Our target is a type II toxin-antitoxin system toxin of the RelE/ParE family, from Alphaproteobacteria: MSEVVFTATASRQWVKLAPQLRKRIGAKLEAFAQTGRGDIKKLKGQDGARLRVGDYRVIFYQESGDIVVVAVGHRRDIYD

Our starting binder is an antibody Fv: VH: QVQLVQSGAEVKKPGSSVKVSCKASGGTVRYHEFHWVRQAPGQGLEYLGYIFPVRDLINYNEKFKGRVTITADKSTSTAYMELSSLRSEDTAVYYCARTKPLYKGGFSLYWGQGTMVTVSS VL: DVVMTQSPLSLPVTLGQPASISCRSSQSLVYDGVQNGLYWFQQRPGQSPRRLIYKVSNRASGVPDRFSGSGSGTDFTLKISRVEAEDVGVYYCMQMYEDLLTFGQGTKLEIK

Folding the sequences together gives this model.
Amino acid sequence: MSEVVFTATASRQWVKLAPQLRKRIGAKLEAFAQTGRGDIKKLKGQDGARLRVGDYRVIFYQESGDIVVVAVGHRRDIYD
Amino acid sequence: QVQLVQSGAEVKKPGSSVKVSCKASGGTVRYHEFHWVRQAPGQGLEYLGYIFPVRDLINYNEKFKGRVTITADKSTSTAYMELSSLRSEDTAVYYCARTKPLYKGGFSLYWGQGTMVTVSS
Amino acid sequence: DVVMTQSPLSLPVTLGQPASISCRSSQSLVYDGVQNGLYWFQQRPGQSPRRLIYKVSNRASGVPDRFSGSGSGTDFTLKISRVEAEDVGVYYCMQMYEDLLTFGQGTKLEIK
Repeated sequence: MSEVVFTATASRQWVKLAPQLRKRIGAKLEAFAQTGRGDIKKLKGQDGARLRVGDYRVIFYQESGDIVVVAVGHRRDIYD
Repeated sequence: QVQLVQSGAEVKKPGSSVKVSCKASGGTVRYHEFHWVRQAPGQGLEYLGYIFPVRDLINYNEKFKGRVTITADKSTSTAYMELSSLRSEDTAVYYCARTKPLYKGGFSLYWGQGTMVTVSS
Repeated sequence: DVVMTQSPLSLPVTLGQPASISCRSSQSLVYDGVQNGLYWFQQRPGQSPRRLIYKVSNRASGVPDRFSGSGSGTDFTLKISRVEAEDVGVYYCMQMYEDLLTFGQGTKLEIK
């Protein structure tokens, strides 16, 4: 089973999201961790990916069976 | 176990610059932020800034704006802090610290051994 | 900037007696009812700081249960139920709610 862990940056972004968004994004993250399915797109030039949840994005890497979240936020804010 | 090893002690003259390195080794260090904190003799902890290499994020304490530069080399898992225009009040132990994600919603801040920088005439 | 203010700055304590350290932040560290962002560190003489309490009340691995943290909003407390000789050192609160960290001034705990 894949575990979902958050970097310090991602954790700070996560706690600032509205509770309803955290619940919705969390459910999609958990579903991806358990099944490998989700609205996923690989990041250019790296082994990272993003998960889309509505207007929000979760940027993550897979490492040793874990999902390491490095950013979470609105699509407008999360790229640069 | 994950380790942070900093470069050795330095003695500098006022007006010069110092660059301290911090190499992370062991475990999966790719996703760690590198934070820089200093402690003058007998004083508390003072924050300088950080870099998160995976996201290319860098930010500095405003107090040090224009004097501090933090960089990283992802291939060697090494971060650097350069402080320019040194003054005697910059004499301190300079620590690097990194964040490690913890299972169950936390993260650890792990500290290097410190680098003594002495600024004297 | 989030300013962290500790009291007392010097805390002489008799062995076996309780100790209490306060930390106050200039702005709330609770977001939408969720506690986060407040950490306690212990720095023993001649050593690097080590993590003691994370996210207000959670003890780090290897920290004795005589240490406890509490608080919310802007007011936080670290308690030691029974001070032991090994507890000598300086205690710092730190906020990690924002990406630029800030520390309290430190509280020097000494055995009298």

The site has two parts. A helical stretch presents Ala8, Thr9, Ser11, Trp14 and Val15, along with positively charged Arg12 and Lys16. Beside it, strands carry Val5, Phe6, Tyr61, Glu63, Val68 and Val70, while loops contribute Thr7 and Asp47.

Binder residues are labelled VH or VL, and unlabelled residues belong to the target. Numbering runs sequentially along each chain, without an antibody scheme. Each trial makes one or more swaps in the best design so far, which we call the reference. All the structures and outcomes here are computed, not measured.

## Trial 1: Swaps in both chains

We begin with VH Thr28→Glu/VH Tyr50→Gln/VL Asn36→Tyr, which ranks worse than the start. VH Gln50 gains a hydrogen bond to Arg12, whose salt bridge shifts from VH Glu33 to VL Asp99, and VL Tyr36 keeps the contact with Val15. VH Glu28 puts a negative charge against Glu63, so repulsion is plausible, though we cannot separate the swaps.

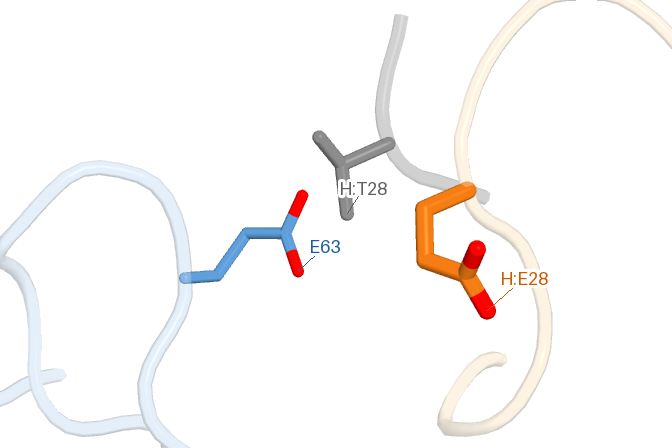
VH Thr28→Glu beside Glu63, with the old side chain gray, the new one orange and the target residue blue. Each close-up shows one of several predicted models, with close polar atoms joined by dashes; some don't hold up in repeat predictions, and the text doesn't count them.

## Trial 2: Methionine in CDR-L3

With VL Met96→Gly, predicted binding is improved. The methionine only grazes Ala8 and Arg12, whereas the glycine backbone hydrogen-bonds to Arg12. The VH Gly106 backbone also gains a bond to Ser11. Removing a little-used side chain may let the loops settle against the helix. This becomes our reference.

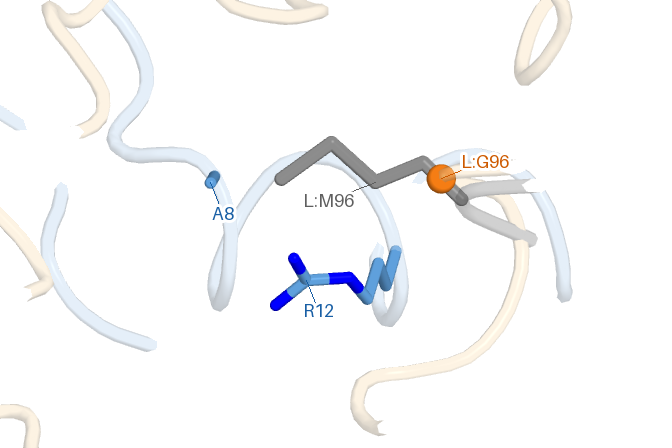
VL Met96→Gly with Ala8 and Arg12.

## Trial 3: Tyrosine in CDR-H1

VH Tyr31→Gly is expected to hurt. The tyrosine lies across Thr7, Tyr61, Glu63, Val68 and Val70 and hydrogen-bonds to Glu63. Glycine merely brushes Thr7 and Val68, probably leaving this largely nonpolar patch uncovered. The salt bridge from VL Glu98 to Lys16 also disappears, and we keep the tyrosine.

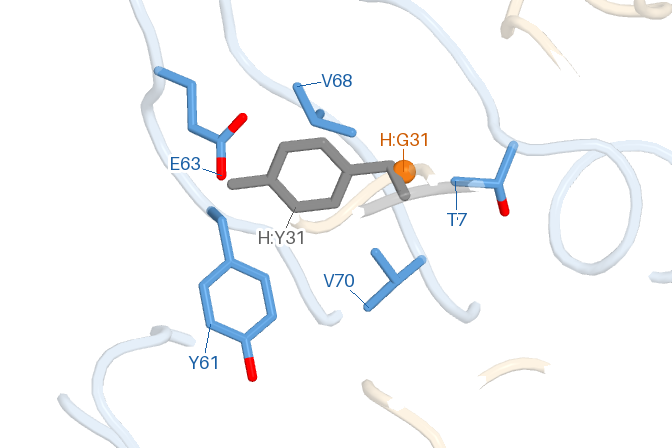
VH Tyr31→Gly with Thr7, Tyr61, Glu63, Val68 and Val70.

## Trial 4: The first loop of each chain

Next, VH Arg30→Lys/VH Glu33→Asp/VL Asn36→Leu ranks far worse. The lysine preserves a salt bridge to Asp47 but loses Tyr61, and the leucine still meets Val15. VH Glu33 hydrogen-bonds to the side chain and backbone of Thr9 and pairs with Arg12, while aspartate only skims Ala8. This suggests that reach matters as well as charge, although no swap is isolated.

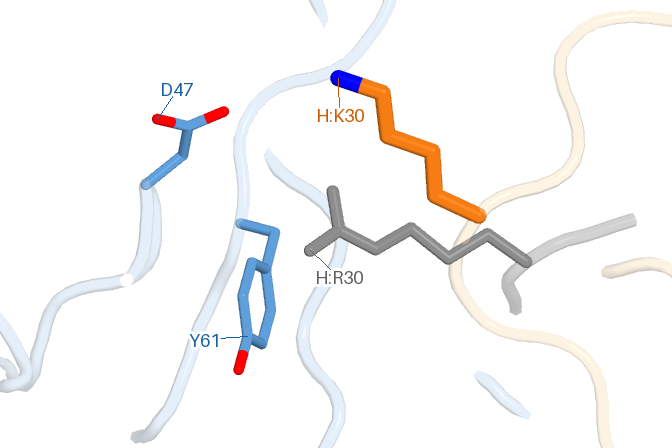
VH Arg30→Lys with Asp47 and Tyr61.

## Trial 5: Proline in CDR-H3

VH Pro101→Ala reduces predicted binding. Both residues rest against Thr7, so the local contacts don't explain it, though VH Tyr31 does lose touch with Val70. Proline restricts the backbone and may hold this loop in a useful shape, and it stays in the reference.

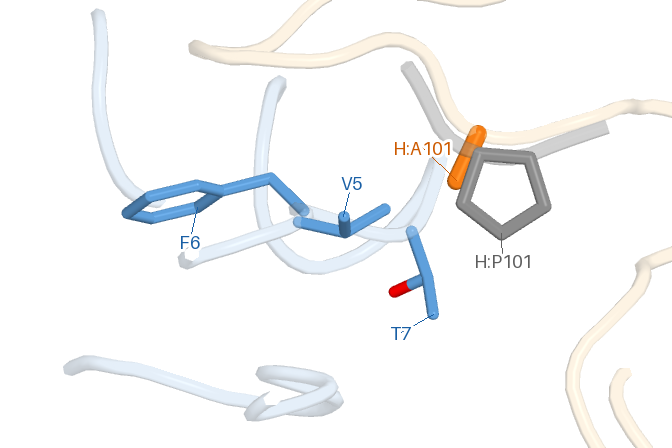
VH Pro101→Ala with Val5, Phe6 and Thr7.

## Trial 6: Glutamate in CDR-L3

VL Glu98→Ala is predicted to be very damaging. The glutamate forms a salt bridge with Lys16 and a backbone hydrogen bond to Arg12, and alanine keeps neither. VL Asp99 picks up a salt bridge to Arg12 and VL Tyr97 reaches Val15, but apparently these cannot replace an acid placed beside Lys16.

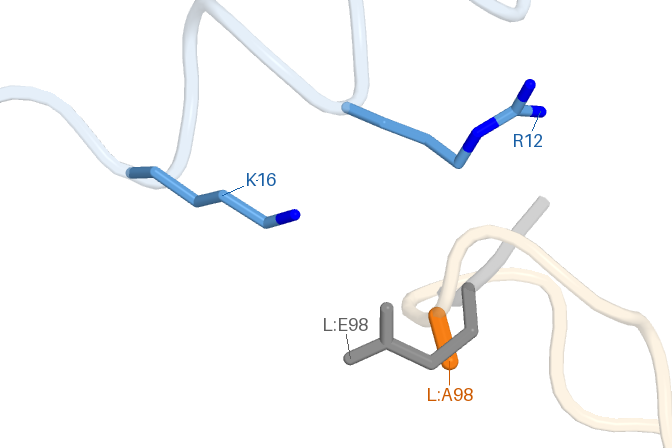
VL Glu98→Ala with Arg12 and Lys16.

## Trial 7: Valine in CDR-H2

Now take VH Val54→Phe, which ranks far worse. Valine nestles against Tyr61 and Val70, while phenylalanine retains only Val70. VH Tyr31 also loses its Val70 contact and its hydrogen bond to Glu63. The likely reading is that the ring is too bulky here and disturbs its neighbours.

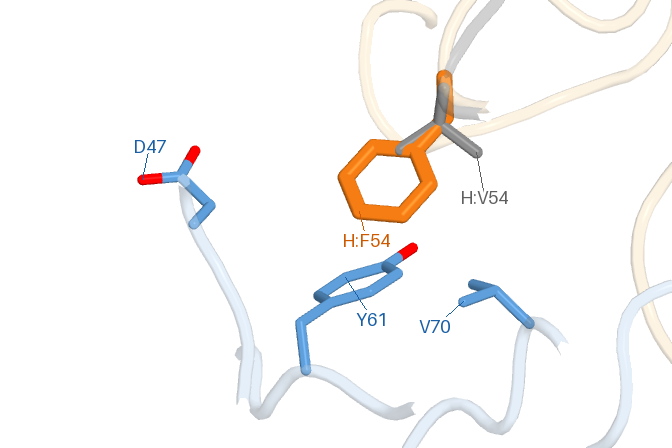
VH Val54→Phe with Asp47, Tyr61 and Val70.

## Trial 8: Glycine in CDR-H3

VH Gly105→Phe is predicted to be advantageous. Glycine hardly reaches Phe6 and Ser11, but the ring lies against both, as well as Trp14 and Val15. It appears to cover hydrophobic surface that was going unused. Next door, VH Lys104 gains a backbone-to-backbone hydrogen bond with Phe6. We carry this swap forward alongside VL Gly96.

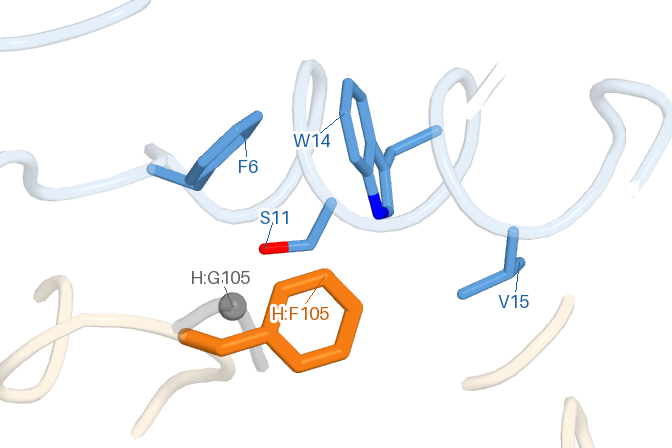
VH Gly105→Phe with Phe6, Ser11, Trp14 and Val15.

## Trial 9: A charge in CDR-H3

With VH Pro101→Asp, predicted binding is reduced. Aspartate gives up the Thr7 contact and finds no lasting partner, while VH Tyr103 lets go of Glu3. Since alanine also ranks worse here, the loss of proline's rigidity is a better shared explanation than charge alone.

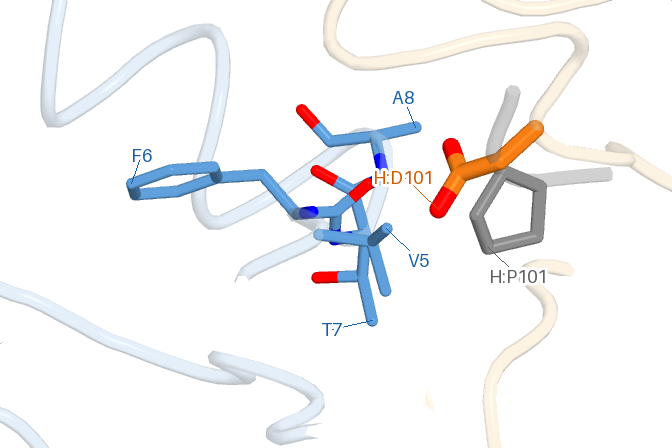
VH Pro101→Asp with Val5, Phe6, Thr7 and Ala8.

## Trial 10: CDR-H3 and CDR-L1

The combination VH Leu102→Ile/VH Phe105→Asn/VL Asn36→Arg ranks worse. VH Asn105 keeps Ser11 but loses Phe6, Trp14 and Val15. The backbone bond to Phe6 passes from VH Lys104 to VH Ile102, and VL position 36 has no stable contact before or after. Trading the ring for a small polar group is the likeliest cost, though it is not tested alone.

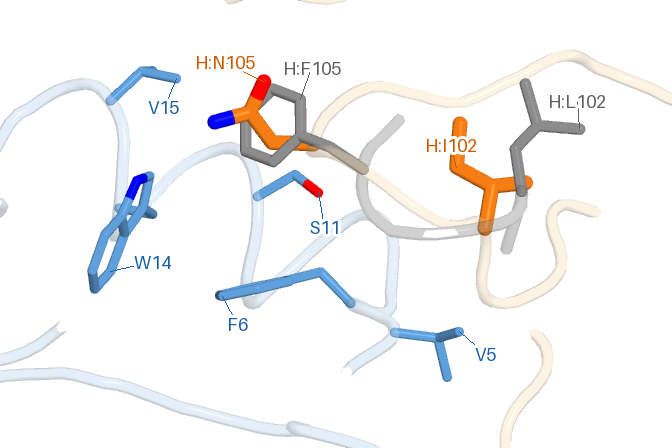
VH Phe105→Asn/VH Leu102→Ile with Val5, Phe6, Ser11, Trp14 and Val15.

## Trial 11: Two arginines and a leucine

VH Arg30→Met/VH Arg55→Leu/VH Leu102→Ile is expected to hurt. Methionine stays against Tyr61 but cannot form the salt bridge to Asp47. VH Leu55 keeps Val70 while losing Ala71 and a hydrogen bond to the Tyr79 backbone, and the isoleucine makes no lasting contact. The arginines seem to offer both a greasy stem and a polar tip, and their replacements supply only the first.

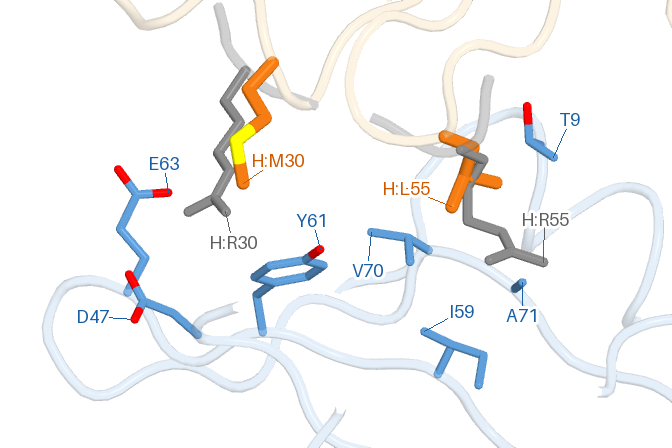
VH Arg55→Leu/VH Arg30→Met with Thr9, Asp47, Ile59, Tyr61, Glu63, Val70 and Ala71.

## Trial 12: CDR-H1 and CDR-H3

VH Val29→Phe/VH Tyr31→Phe/VH Lys100→Asp ranks better. VH Phe31 still covers Tyr61, Glu63, Val68 and Val70. It loses Thr7 and the hydrogen bond to Glu63, but VH Thr28 now bonds to that glutamate. VH positions 29 and 100 have no persistent target contact in either design, so any effect of theirs is probably indirect. We cannot assign the credit, and all three swaps enter the reference.

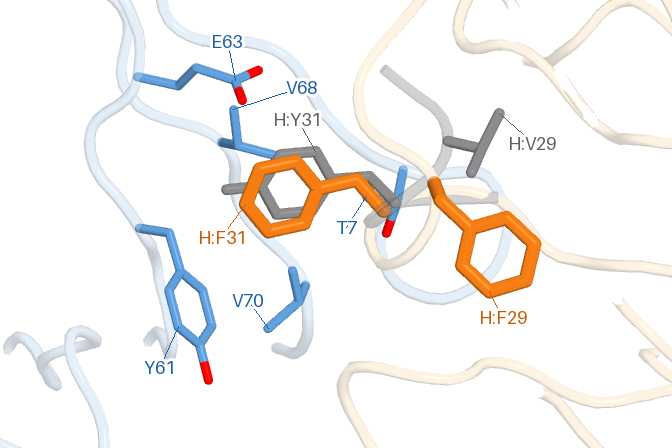
VH Tyr31→Phe/VH Val29→Phe with Thr7, Tyr61, Glu63, Val68 and Val70.

## Trial 13: Changing sizes in VH

For VH Phe31→Asn/VH His35→Trp/VH Thr99→Leu, predicted binding is sharply reduced. Asparagine offers a hydrogen bond to Tyr61 in place of the ring's broad coverage. The tryptophan, like the histidine, only grazes Arg12, and the leucine still meets Ala8. Meanwhile, VL Gly96 and VL Glu98 lose their backbone bonds to Arg12. Both lost packing and crowding near the helix could contribute.

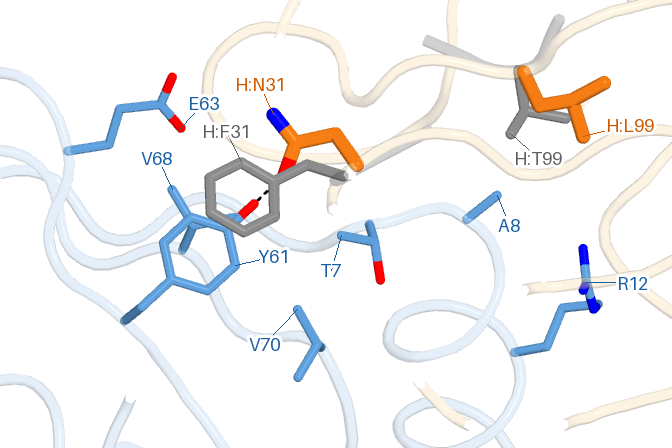
VH Phe31→Asn/VH Thr99→Leu with Thr7, Ala8, Arg12, Tyr61, Glu63, Val68 and Val70.

## Trial 14: Across three loops

VH Val54→Leu/VH Phe107→Gln/VL Gly96→Ala ranks far worse. Leucine loses Tyr61, just as phenylalanine does at this position, and VH Arg55 comes away from Val70 and Ala71. Glutamine preserves the Ala8 contact, but alanine loses the backbone bond to Arg12. Space may be tight at both VH 54 and VL 96, though we cannot apportion the cost.

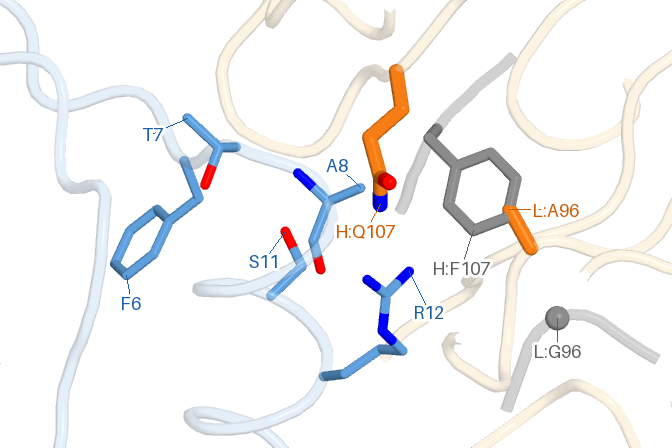
VH Phe107→Gln/VL Gly96→Ala with Phe6, Thr7, Ala8, Ser11 and Arg12.

## Trial 15: CDR-H2 and CDR-L1

VH Phe52→Pro/VH Val54→Leu/VL Asn36→Asp is expected to hurt badly. VH Phe52 sits against Thr7, Thr9 and Val70, whereas proline scarcely reaches Thr9. The leucine holds neither Tyr61 nor Val70, and VH Arg55 again loses Val70 and Ala71. The aspartate gives up only a faint touch on Val15, so the loosening of CDR-H2 looks like the main problem.

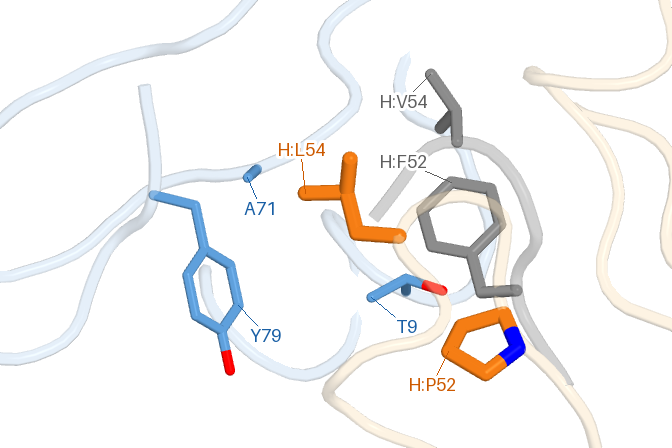
VH Val54→Leu/VH Phe52→Pro with Thr9, Ala71 and Tyr79, the old binder overlaid on the new pose.

## Trial 16: Ring size in CDR-H1

VH Phe31→Trp ranks worse. Tryptophan covers the same Tyr61, Glu63, Val68 and Val70 and even adds a hydrogen bond to Glu63, so the contacts don't account for the result. Perhaps the larger ring fits with some strain. The reference keeps phenylalanine.

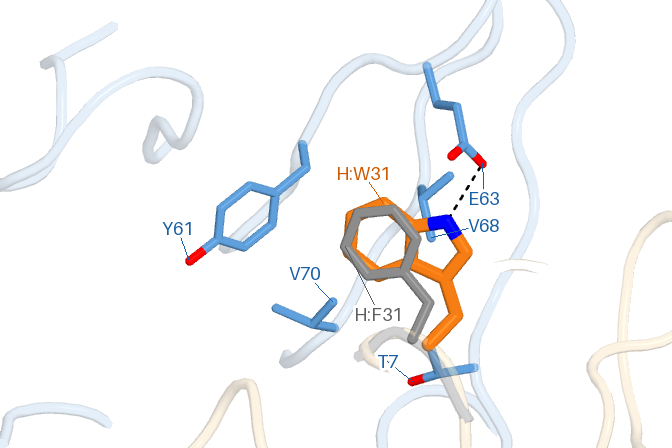
VH Phe31→Trp with Thr7, Tyr61, Glu63, Val68 and Val70.

## Trial 17: Tyrosine in CDR-L1

VL Tyr31→Gln leaves predicted binding essentially unchanged. The tyrosine leans on Val15 and Lys16, and glutamine holds on to neither. However, VH Phe105 and VL Val34 both pick up Val15, which may compensate. The swap is predicted to be tolerated, but we don't carry it forward.

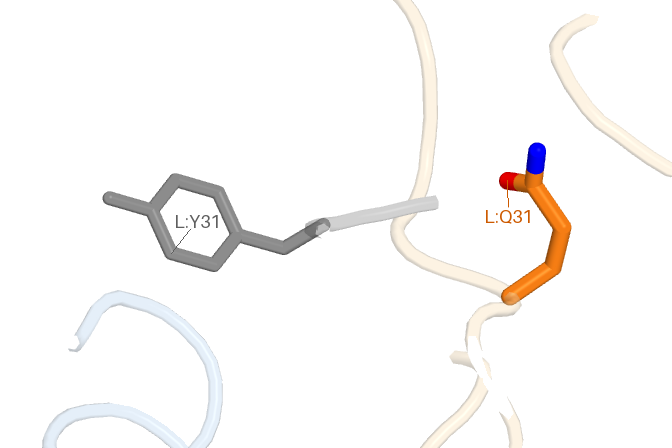
VL Tyr31→Gln, with the old binder overlaid on the new pose and no target residue near enough to draw.

## What the predictions favor

The best design overall comes from trial 12 and carries VH Val29→Phe/VH Tyr31→Phe/VH Lys100→Asp/VH Gly105→Phe/VL Met96→Gly. It ranks far better than the start, and its interface is predicted with confidence.

Here is its sequence: VH: QVQLVQSGAEVKKPGSSVKVSCKASGGTFRFHEFHWVRQAPGQGLEYLGYIFPVRDLINYNEKFKGRVTITADKSTSTAYMELSSLRSEDTAVYYCARTDPLYKFGFSLYWGQGTMVTVSS VL: DVVMTQSPLSLPVTLGQPASISCRSSQSLVYDGVQNGLYWFQQRPGQSPRRLIYKVSNRASGVPDRFSGSGSGTDFTLKISRVEAEDVGVYYCMQGYEDLLTFGQGTKLEIK

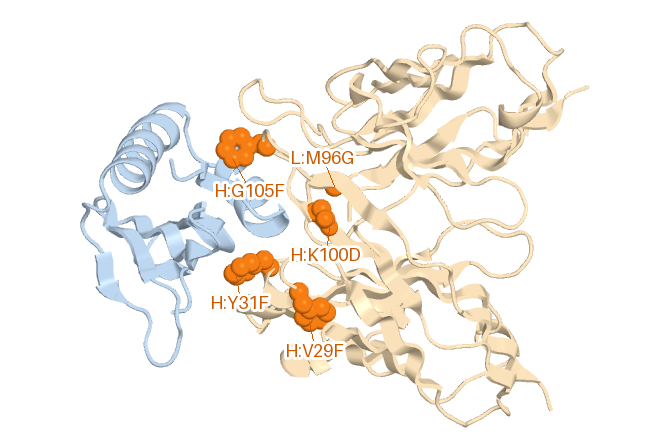
The whole final complex, with the target pale blue, the binder pale orange and the side chains that differ from the start as orange spheres.

So what does this target want? Over the strands, the predictions favor an aromatic ring at VH 31, with phenylalanine ahead of tryptophan, supported by VH Phe52 and a compact valine at VH 54. They favor another ring at VH 105, against Phe6 and Trp14, and proline at VH 101 in the same loop.

Around that packing, they favor long, complementary charges. The clearest case is VL Glu98 opposite Lys16. Combined swaps also point to VH Glu33 at Thr9 and Arg12, VH Arg30 at Asp47, and VH Arg55 along Val70 and Ala71. At VL 96 they favor glycine, whose backbone can meet Arg12, while VL 31 appears more forgiving.

The predictions argue against adding bulk at VH 54 or VL 96, replacing the VH interface rings with small or polar residues, and shortening or neutralizing the side chains that reach the target's charges.